Researcher: The target is a bacterial ferritin-like diiron domain-containing protein, with this sequence: MDFMQSETRINLARAFAGESQARNRYTIYADIARKEGQEYLARIFQETADNEKVHGEEFLEMIQKHAPAPQENIHIDAGYPFPLGSTAQNLAFAAAGELEEFTTAYPAFAELAKREGFQDVARLFEQIATIEGLHHNVFQQAHSQLTGGTLYQKPQPIVWRCLNCGYSYVAEKPYAKCPVCQKDQGWAEGDIDNKQLPSKQQKKEQNA

The starting minibinder is: NYEEDYLKVLEILDESDDAEEALENIFDYLGDDEFKVSFFAGFVMIYFGLKSWDEAYDLVDEVEEAR

Predicted complex (target, then binder):
Amino acid sequence: MDFMQSETRINLARAFAGESQARNRYTIYADIARKEGQEYLARIFQETADNEKVHGEEFLEMIQKHAPAPQENIHIDAGYPFPLGSTAQNLAFAAAGELEEFTTAYPAFAELAKREGFQDVARLFEQIATIEGLHHNVFQQAHSQLTGGTLYQKPQPIVWRCLNCGYSYVAEKPYAKCPVCQKDQGWAEGDIDNKQLPSKQQKKEQNA
Amino acid sequence: NYEEDYLKVLEILDESDDAEEALENIFDYLGDDEFKVSFFAGFVMIYFGLKSWDEAYDLVDEVEEAR
């Protein structure tokens, strides 16, 4: 199929807009977390926002690869999320948004790209969807730990690392202040792992 | 919507000893839906430490051919 007549062209633009929108939302969520004294969670939001920037770049580059120059504006219609709340609420909003992208939007875009004959685009959507699944897992872990009272209280000792100065120690909970740089407890990096799958993480948390 | 399939894939990954066994079990669950199995190849790669997407996609093809 000709790319300029394809829905895949429109879906690449929808995805770029969605990644750009998520990047900005997560930067705002990071600012809120920081104001609440949750520097560790702010860094999680910001790191995810930085990932969304790269996803947007990859979709934009895919448009360049298939579209002839000069390019015209791409007109899209789409719905995007606009929720805003406390850090606990924003973690839930982010987890839900990532899940929707991973399980619904990007699989559908990949399936259509394959049907339209754009196998490279289909694979890009599949690969980025996989990463959005990891983002979902991180936000879900963070939400569950924050709302369940286990973010800074563990059943077994873990390694804590101060995100400001790098001081590391083993304990069931981080000190109220870093012993070296005096940053508050929210600067302690805990055990949320953006590379583990939920079933392993759930089992680890249950057994720990 | 792939959410239910994802939850089942997580169980399969946890119960499987290696990537080949996991893909066999994912094919058993999803049937001949190679598109969906390929969609989950990234999680197989991450969980078992495959070196590249090409390796993961090649393994999907190998497992499918053996069926």

Modeller: All the structures and binding effects we discuss are model predictions, not experimental findings.

Researcher: The first trial is Tyr6→Ile, in the binder's first helix. The tyrosine rests against the target's Phe102 and hydrogen-bonds to Asn137. What happens?

Modeller: The change is expected to hurt badly. Isoleucine reaches the target's Phe102 and Thr103, but the Asn137 bond goes, as does the one from binder Asn1 to target Thr104. New bonds to the target's Lys114 don't compensate. A short, branched side chain probably fills the tyrosine's space poorly.

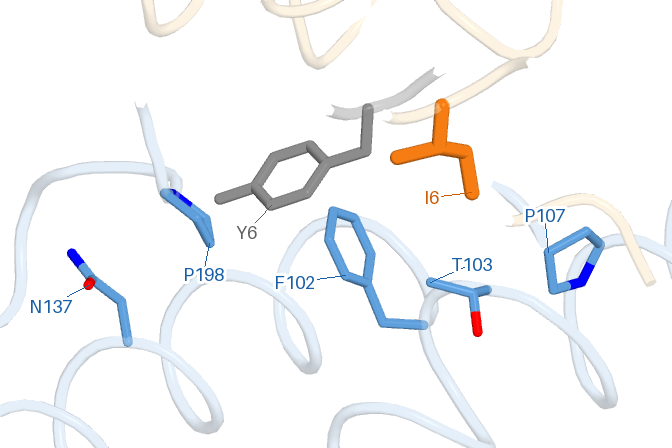
Tyr6→Ile near the target's Phe102, Thr103 and Asn137, with the old side chain gray, the new one orange and target residues blue. Dashes in these pictures mark polar contacts in a single prediction; the discussion ignores those that don't recur across predictions.

Researcher: What about Tyr2→Trp, in the binder's opening loop? Tyr2 lies against the target's Thr103 and Pro107 and shares a backbone hydrogen bond with Thr103.

Modeller: The modelled interaction gets much weaker. Tryptophan touches both residues, but the backbone bond disappears, along with binder Asn1's bond to target Thr104. The larger ring may push the loop out of position.

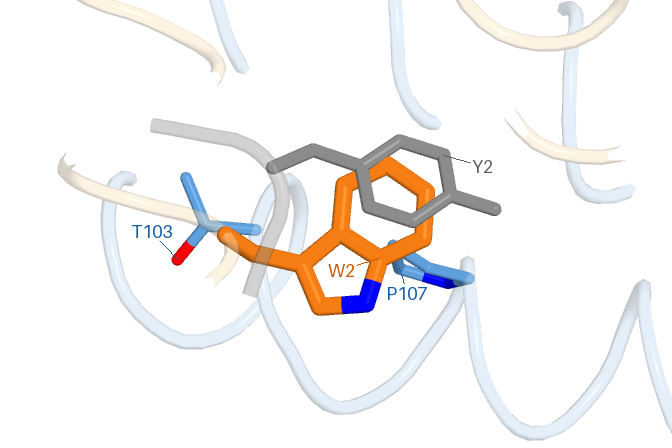
Tyr2→Trp with the target's Thr103 and Pro107.

Researcher: In the binder's fourth helix, Tyr57 leans on the target's Arg123 and hydrogen-bonds to Glu126. How does Tyr57→Phe fare?

Modeller: It is predicted to diminish binding sharply. The ring still meets Arg123, but without a hydroxyl it cannot bond to Glu126. That is the only contact lost, which suggests it matters a great deal.

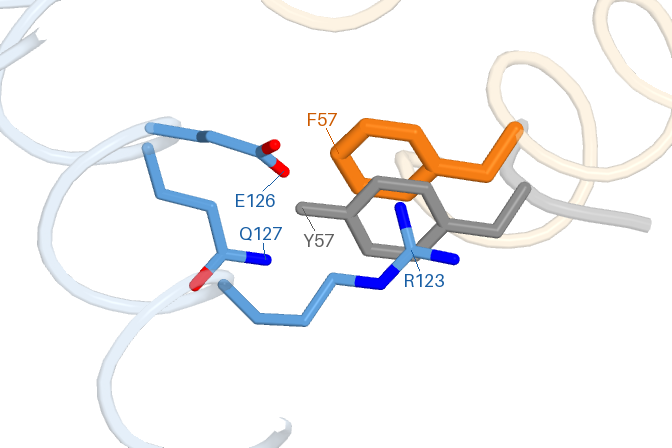
Tyr57→Phe with the target's Arg123, Glu126 and Gln127.

Researcher: In the same helix, Trp53 sits against the target's Gln127 and Thr130. What does Trp53→His do?

Modeller: It is expected to enhance affinity, and this design becomes the current lead. Histidine keeps both contacts. Elsewhere, binder Ile46 gains the target's Thr130, while binder Phe39 loses the target's Phe102. A smaller, more polar ring may suit these polar neighbours and let Ile46 settle closer.

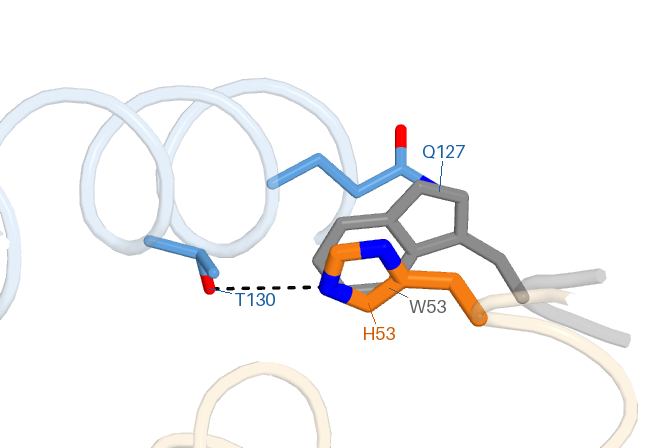
Trp53→His with the target's Gln127 and Thr130.

Researcher: With His53 in place, the next trial is Asn1→Thr. The binder's first residue hydrogen-bonds to the target's Thr104.

Modeller: That is expected to be a far weaker binder. Threonine finds no lasting contact, and binder Tyr2 loses its backbone bond to target Thr103. Asparagine's longer reach seems to help pin down the loop.

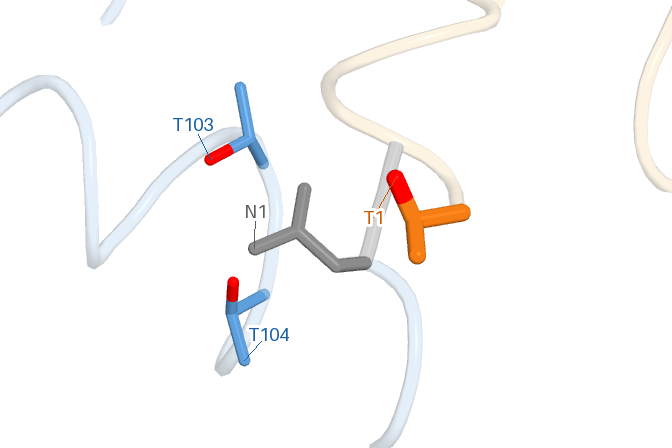
Asn1→Thr with the target's Thr103 and Thr104.

Researcher: And Phe39→Val, in the binder's third helix? The ring contacts the target's Pro107, Glu126 and Ala129.

Modeller: Predicted binding falls steeply, and the model cannot place the binder with confidence. There are no reliable new contacts to read, but valine is probably too small to span those residues.

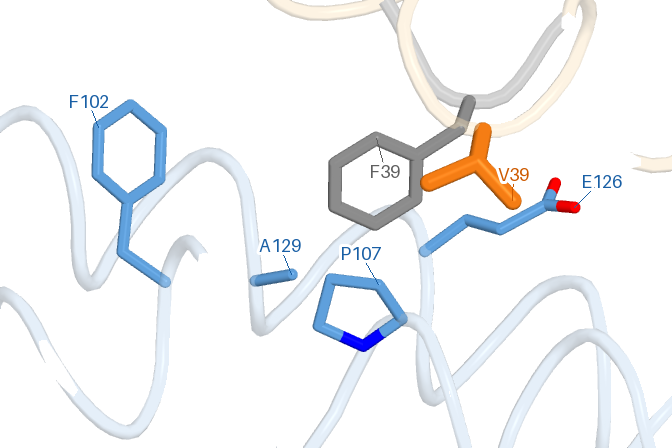
Phe39→Val with the target's Phe102, Pro107, Glu126 and Ala129.

Researcher: Glu3, in the binder's first helix, lies along the target's Leu99 and Thr103. What comes of Glu3→Asp?

Modeller: It is expected to reduce affinity greatly, leaving the binding arrangement uncertain. The charge is the same, so the cause may be aspartate's shorter reach or its lower tendency to form helix.

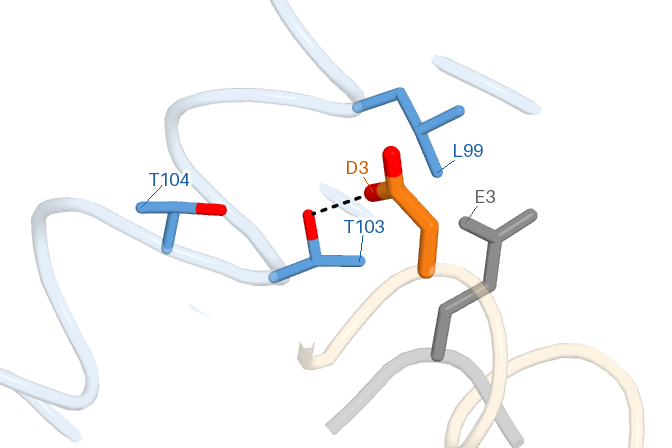
Glu3→Asp with the target's Leu99, Thr103 and Thr104.

Researcher: Back at the binder position touching the target's Pro107, Glu126 and Ala129, what about Phe39→Trp?

Modeller: This is expected to hurt severely, and no dependable model of the complex emerges. With both a smaller and a larger residue faring poorly, the site appears closely matched to phenylalanine.

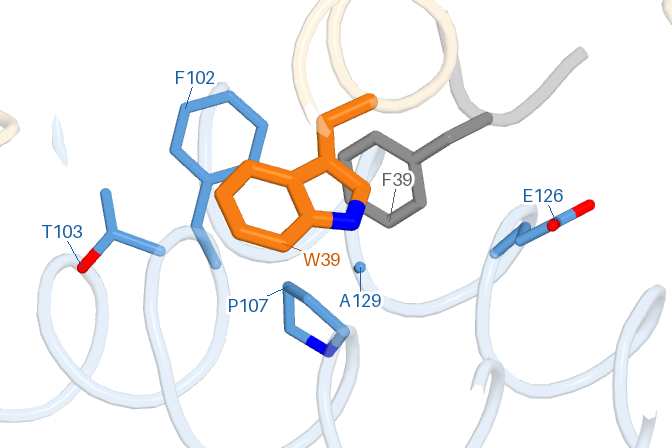
Phe39→Trp with the target's Phe102, Pro107, Glu126 and Ala129.

Researcher: Next is Leu10→Phe, in the binder's first helix. The leucine nestles against Leu197 and Pro198 in a target loop.

Modeller: The modelled interaction becomes far weaker. Phenylalanine touches the target's Phe102 and Pro198 and makes a backbone hydrogen bond with Ser199, but gives up Leu197. Despite other gains, binder Asn1, Glu3 and Ile46 each lose a contact. The ring may shift the binder's whole seating.

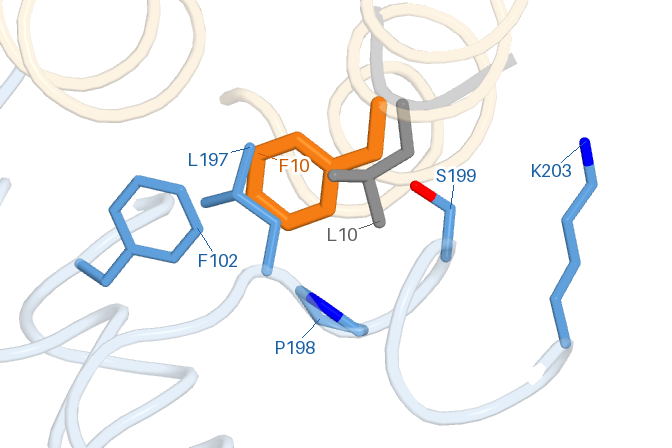
Leu10→Phe with the target's Phe102, Leu197, Pro198 and Ser199.

Researcher: How about Tyr2→Arg, where the binder's tyrosine covers the target's Thr103 and Pro107 and bonds to the Thr103 backbone?

Modeller: A large drop in affinity is predicted, and the binder's position is unresolved. Neither flexible, charged arginine nor bulky tryptophan seems to reproduce the fit of tyrosine's ring.

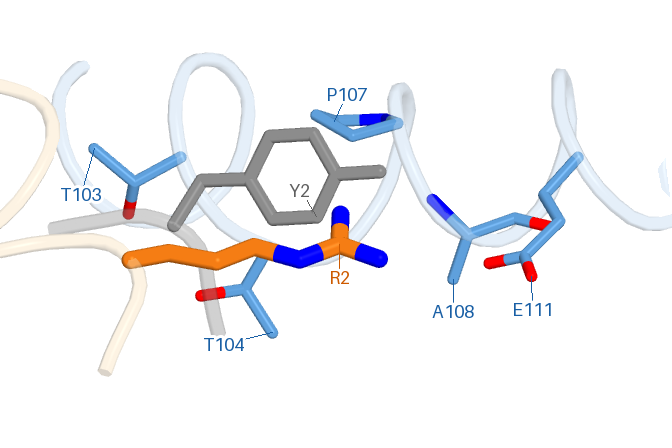
Tyr2→Arg with the target's Thr103, Pro107 and Glu111.

Researcher: Glu11, in the binder's first helix, only grazes the target's Lys203. What is the effect of Glu11→Lys?

Modeller: It is expected to be a weaker binder. The new lysine holds no stable contact. Replacing a negative charge with a positive one near Lys203 plausibly turns attraction into repulsion.

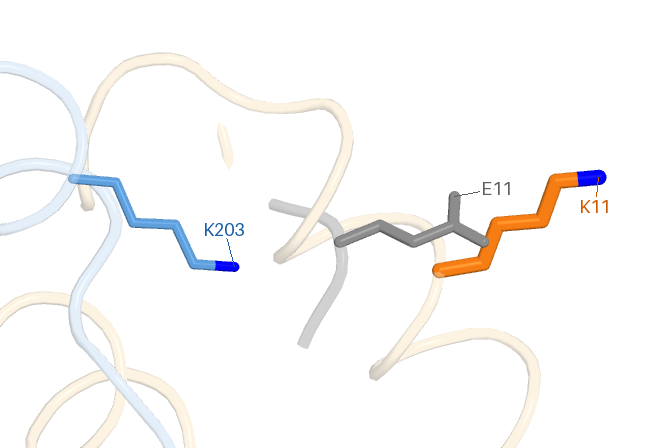
Glu11→Lys with the target's Lys203.

Researcher: What does Leu10→Ser do to the binder's contact with the target's Leu197 and Pro198?

Modeller: The change is predicted to diminish binding substantially. Serine engages neither, and binder Asp14 and His53 also lose contacts. A small polar residue presumably leaves this hydrophobic patch uncovered.

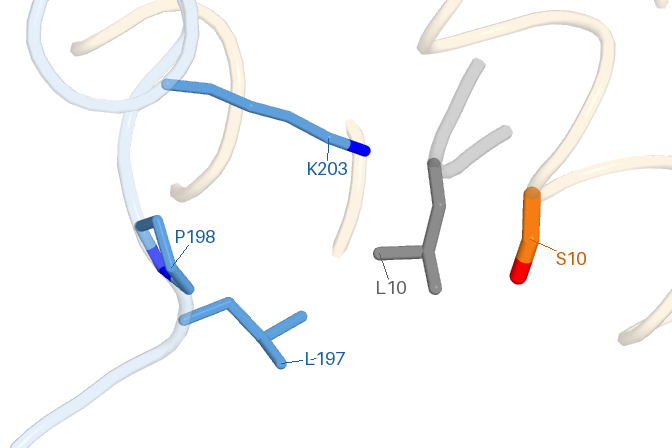
Leu10→Ser with the target's Leu197 and Pro198.

Researcher: And Leu10→Tyr, replacing the same leucine against the target's Leu197 and Pro198?

Modeller: Modelled binding is much weaker, with no trustworthy placement of the binder. Taken together, the three replacements suggest a spot that needs a hydrophobic side chain but has little room for a ring.

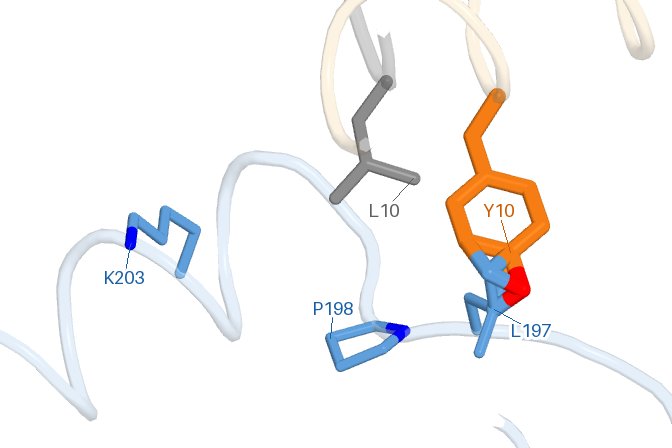
Leu10→Tyr with the target's Leu197, Pro198 and Lys203.

Researcher: Further along that helix comes Asp14→Tyr. In the current lead, the aspartate touches the target's Lys200 and hydrogen-bonds to its backbone.

Modeller: It is predicted to boost binding, so it joins His53 in the current lead. Tyrosine lies across the target's Pro198, Ser199 and Lys200 and hydrogen-bonds to the backbone of the first two. Covering more of the loop while still bonding to it probably explains the gain.

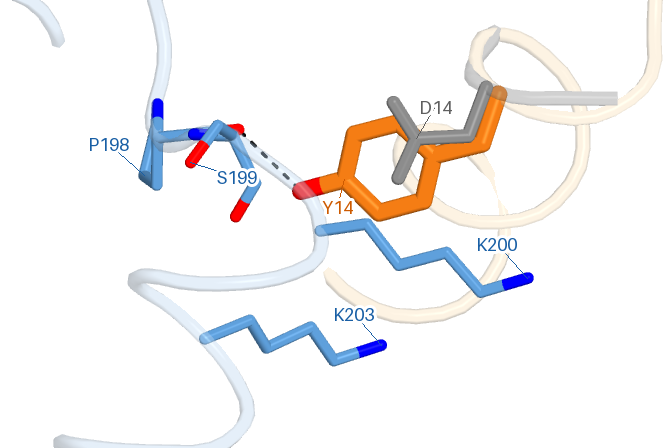
Asp14→Tyr with the target's Pro198, Ser199 and Lys200.

Researcher: From there, what about Tyr6→Phe? In this design the binder's Tyr6 just rests on the target's Phe102.

Modeller: It is expected to hurt a great deal, and the model no longer settles on a reliable complex. The contacts don't explain this, since the hydroxyl has no steady target partner in the current lead. Still, both replacements tried here remove it, so it may have an unseen role.

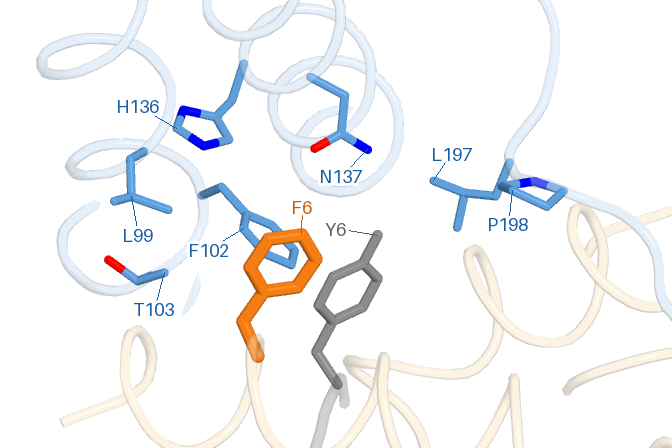
Tyr6→Phe with the target's Phe102, Thr103 and Asn137.

Researcher: What of Tyr14→Arg? The binder's tyrosine covers the target's Pro198, Ser199 and Lys200, with hydrogen bonds to the loop's backbone.

Modeller: Affinity is expected to fall sharply. Arginine touches Ser199 and Lys200 but loses Pro198 and both bonds. It also brings positive charge to a lysine-rich stretch. Aspartate and tyrosine each bond to the backbone here, and arginine's failure to do so may be costly.

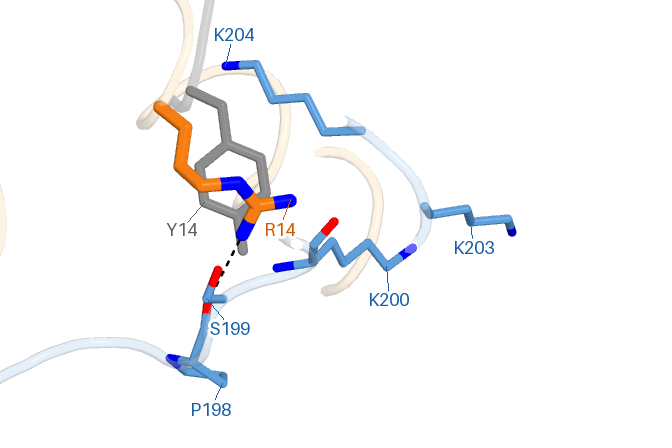
Tyr14→Arg with the target's Pro198, Ser199, Lys200 and Lys203.

Researcher: Which design comes out best overall?

Modeller: The one carrying Asp14→Tyr/Trp53→His. It is expected to be a far stronger binder than the starting design, and its interface is predicted with confidence. Its sequence is: NYEEDYLKVLEILYESDDAEEALENIFDYLGDDEFKVSFFAGFVMIYFGLKSHDEAYDLVDEVEEAR

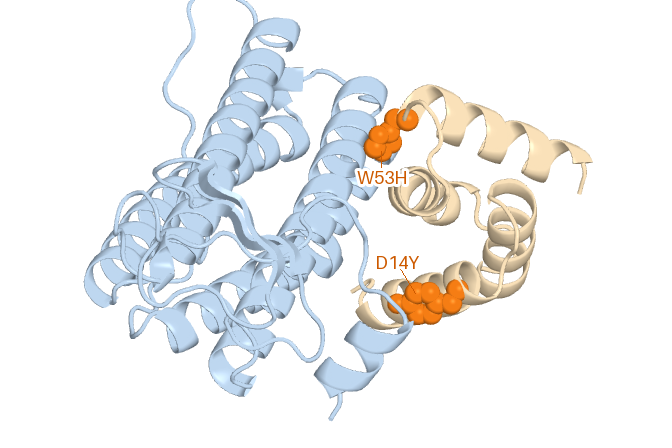
The final complex, with the target pale blue, the binder pale orange and the changed side chains, Tyr14 and His53, as orange spheres.

Researcher: So what does this target want from a binder?

Modeller: The predictions favor closely fitted side chains on the target's helices. Binder Asn1 and Tyr2 hydrogen-bond to target Thr104 and Thr103, Glu3 reaches Thr103, and Tyr6 meets Phe102. Binder position 39 prefers phenylalanine against the target's Pro107, Glu126 and Ala129. Position 53 prefers histidine to tryptophan beside Gln127 and Thr130, and position 57 a tyrosine whose hydroxyl reaches Glu126. Binder Phe35, Phe43 and Ile46 add hydrophobic contact, though no trial changes them.

Along the target's loop, the predictions favor leucine at binder position 10, against Leu197 and Pro198, and tyrosine at 14, bonding to the backbone. They also favor keeping binder Glu11, which forms a salt bridge with target Lys203 in the final model. They argue against positive charge at 11 or 14, resizing the side chains at 2, 10 or 39, shortening those at 1 or 3, and removing the hydroxyl at 6 or 57.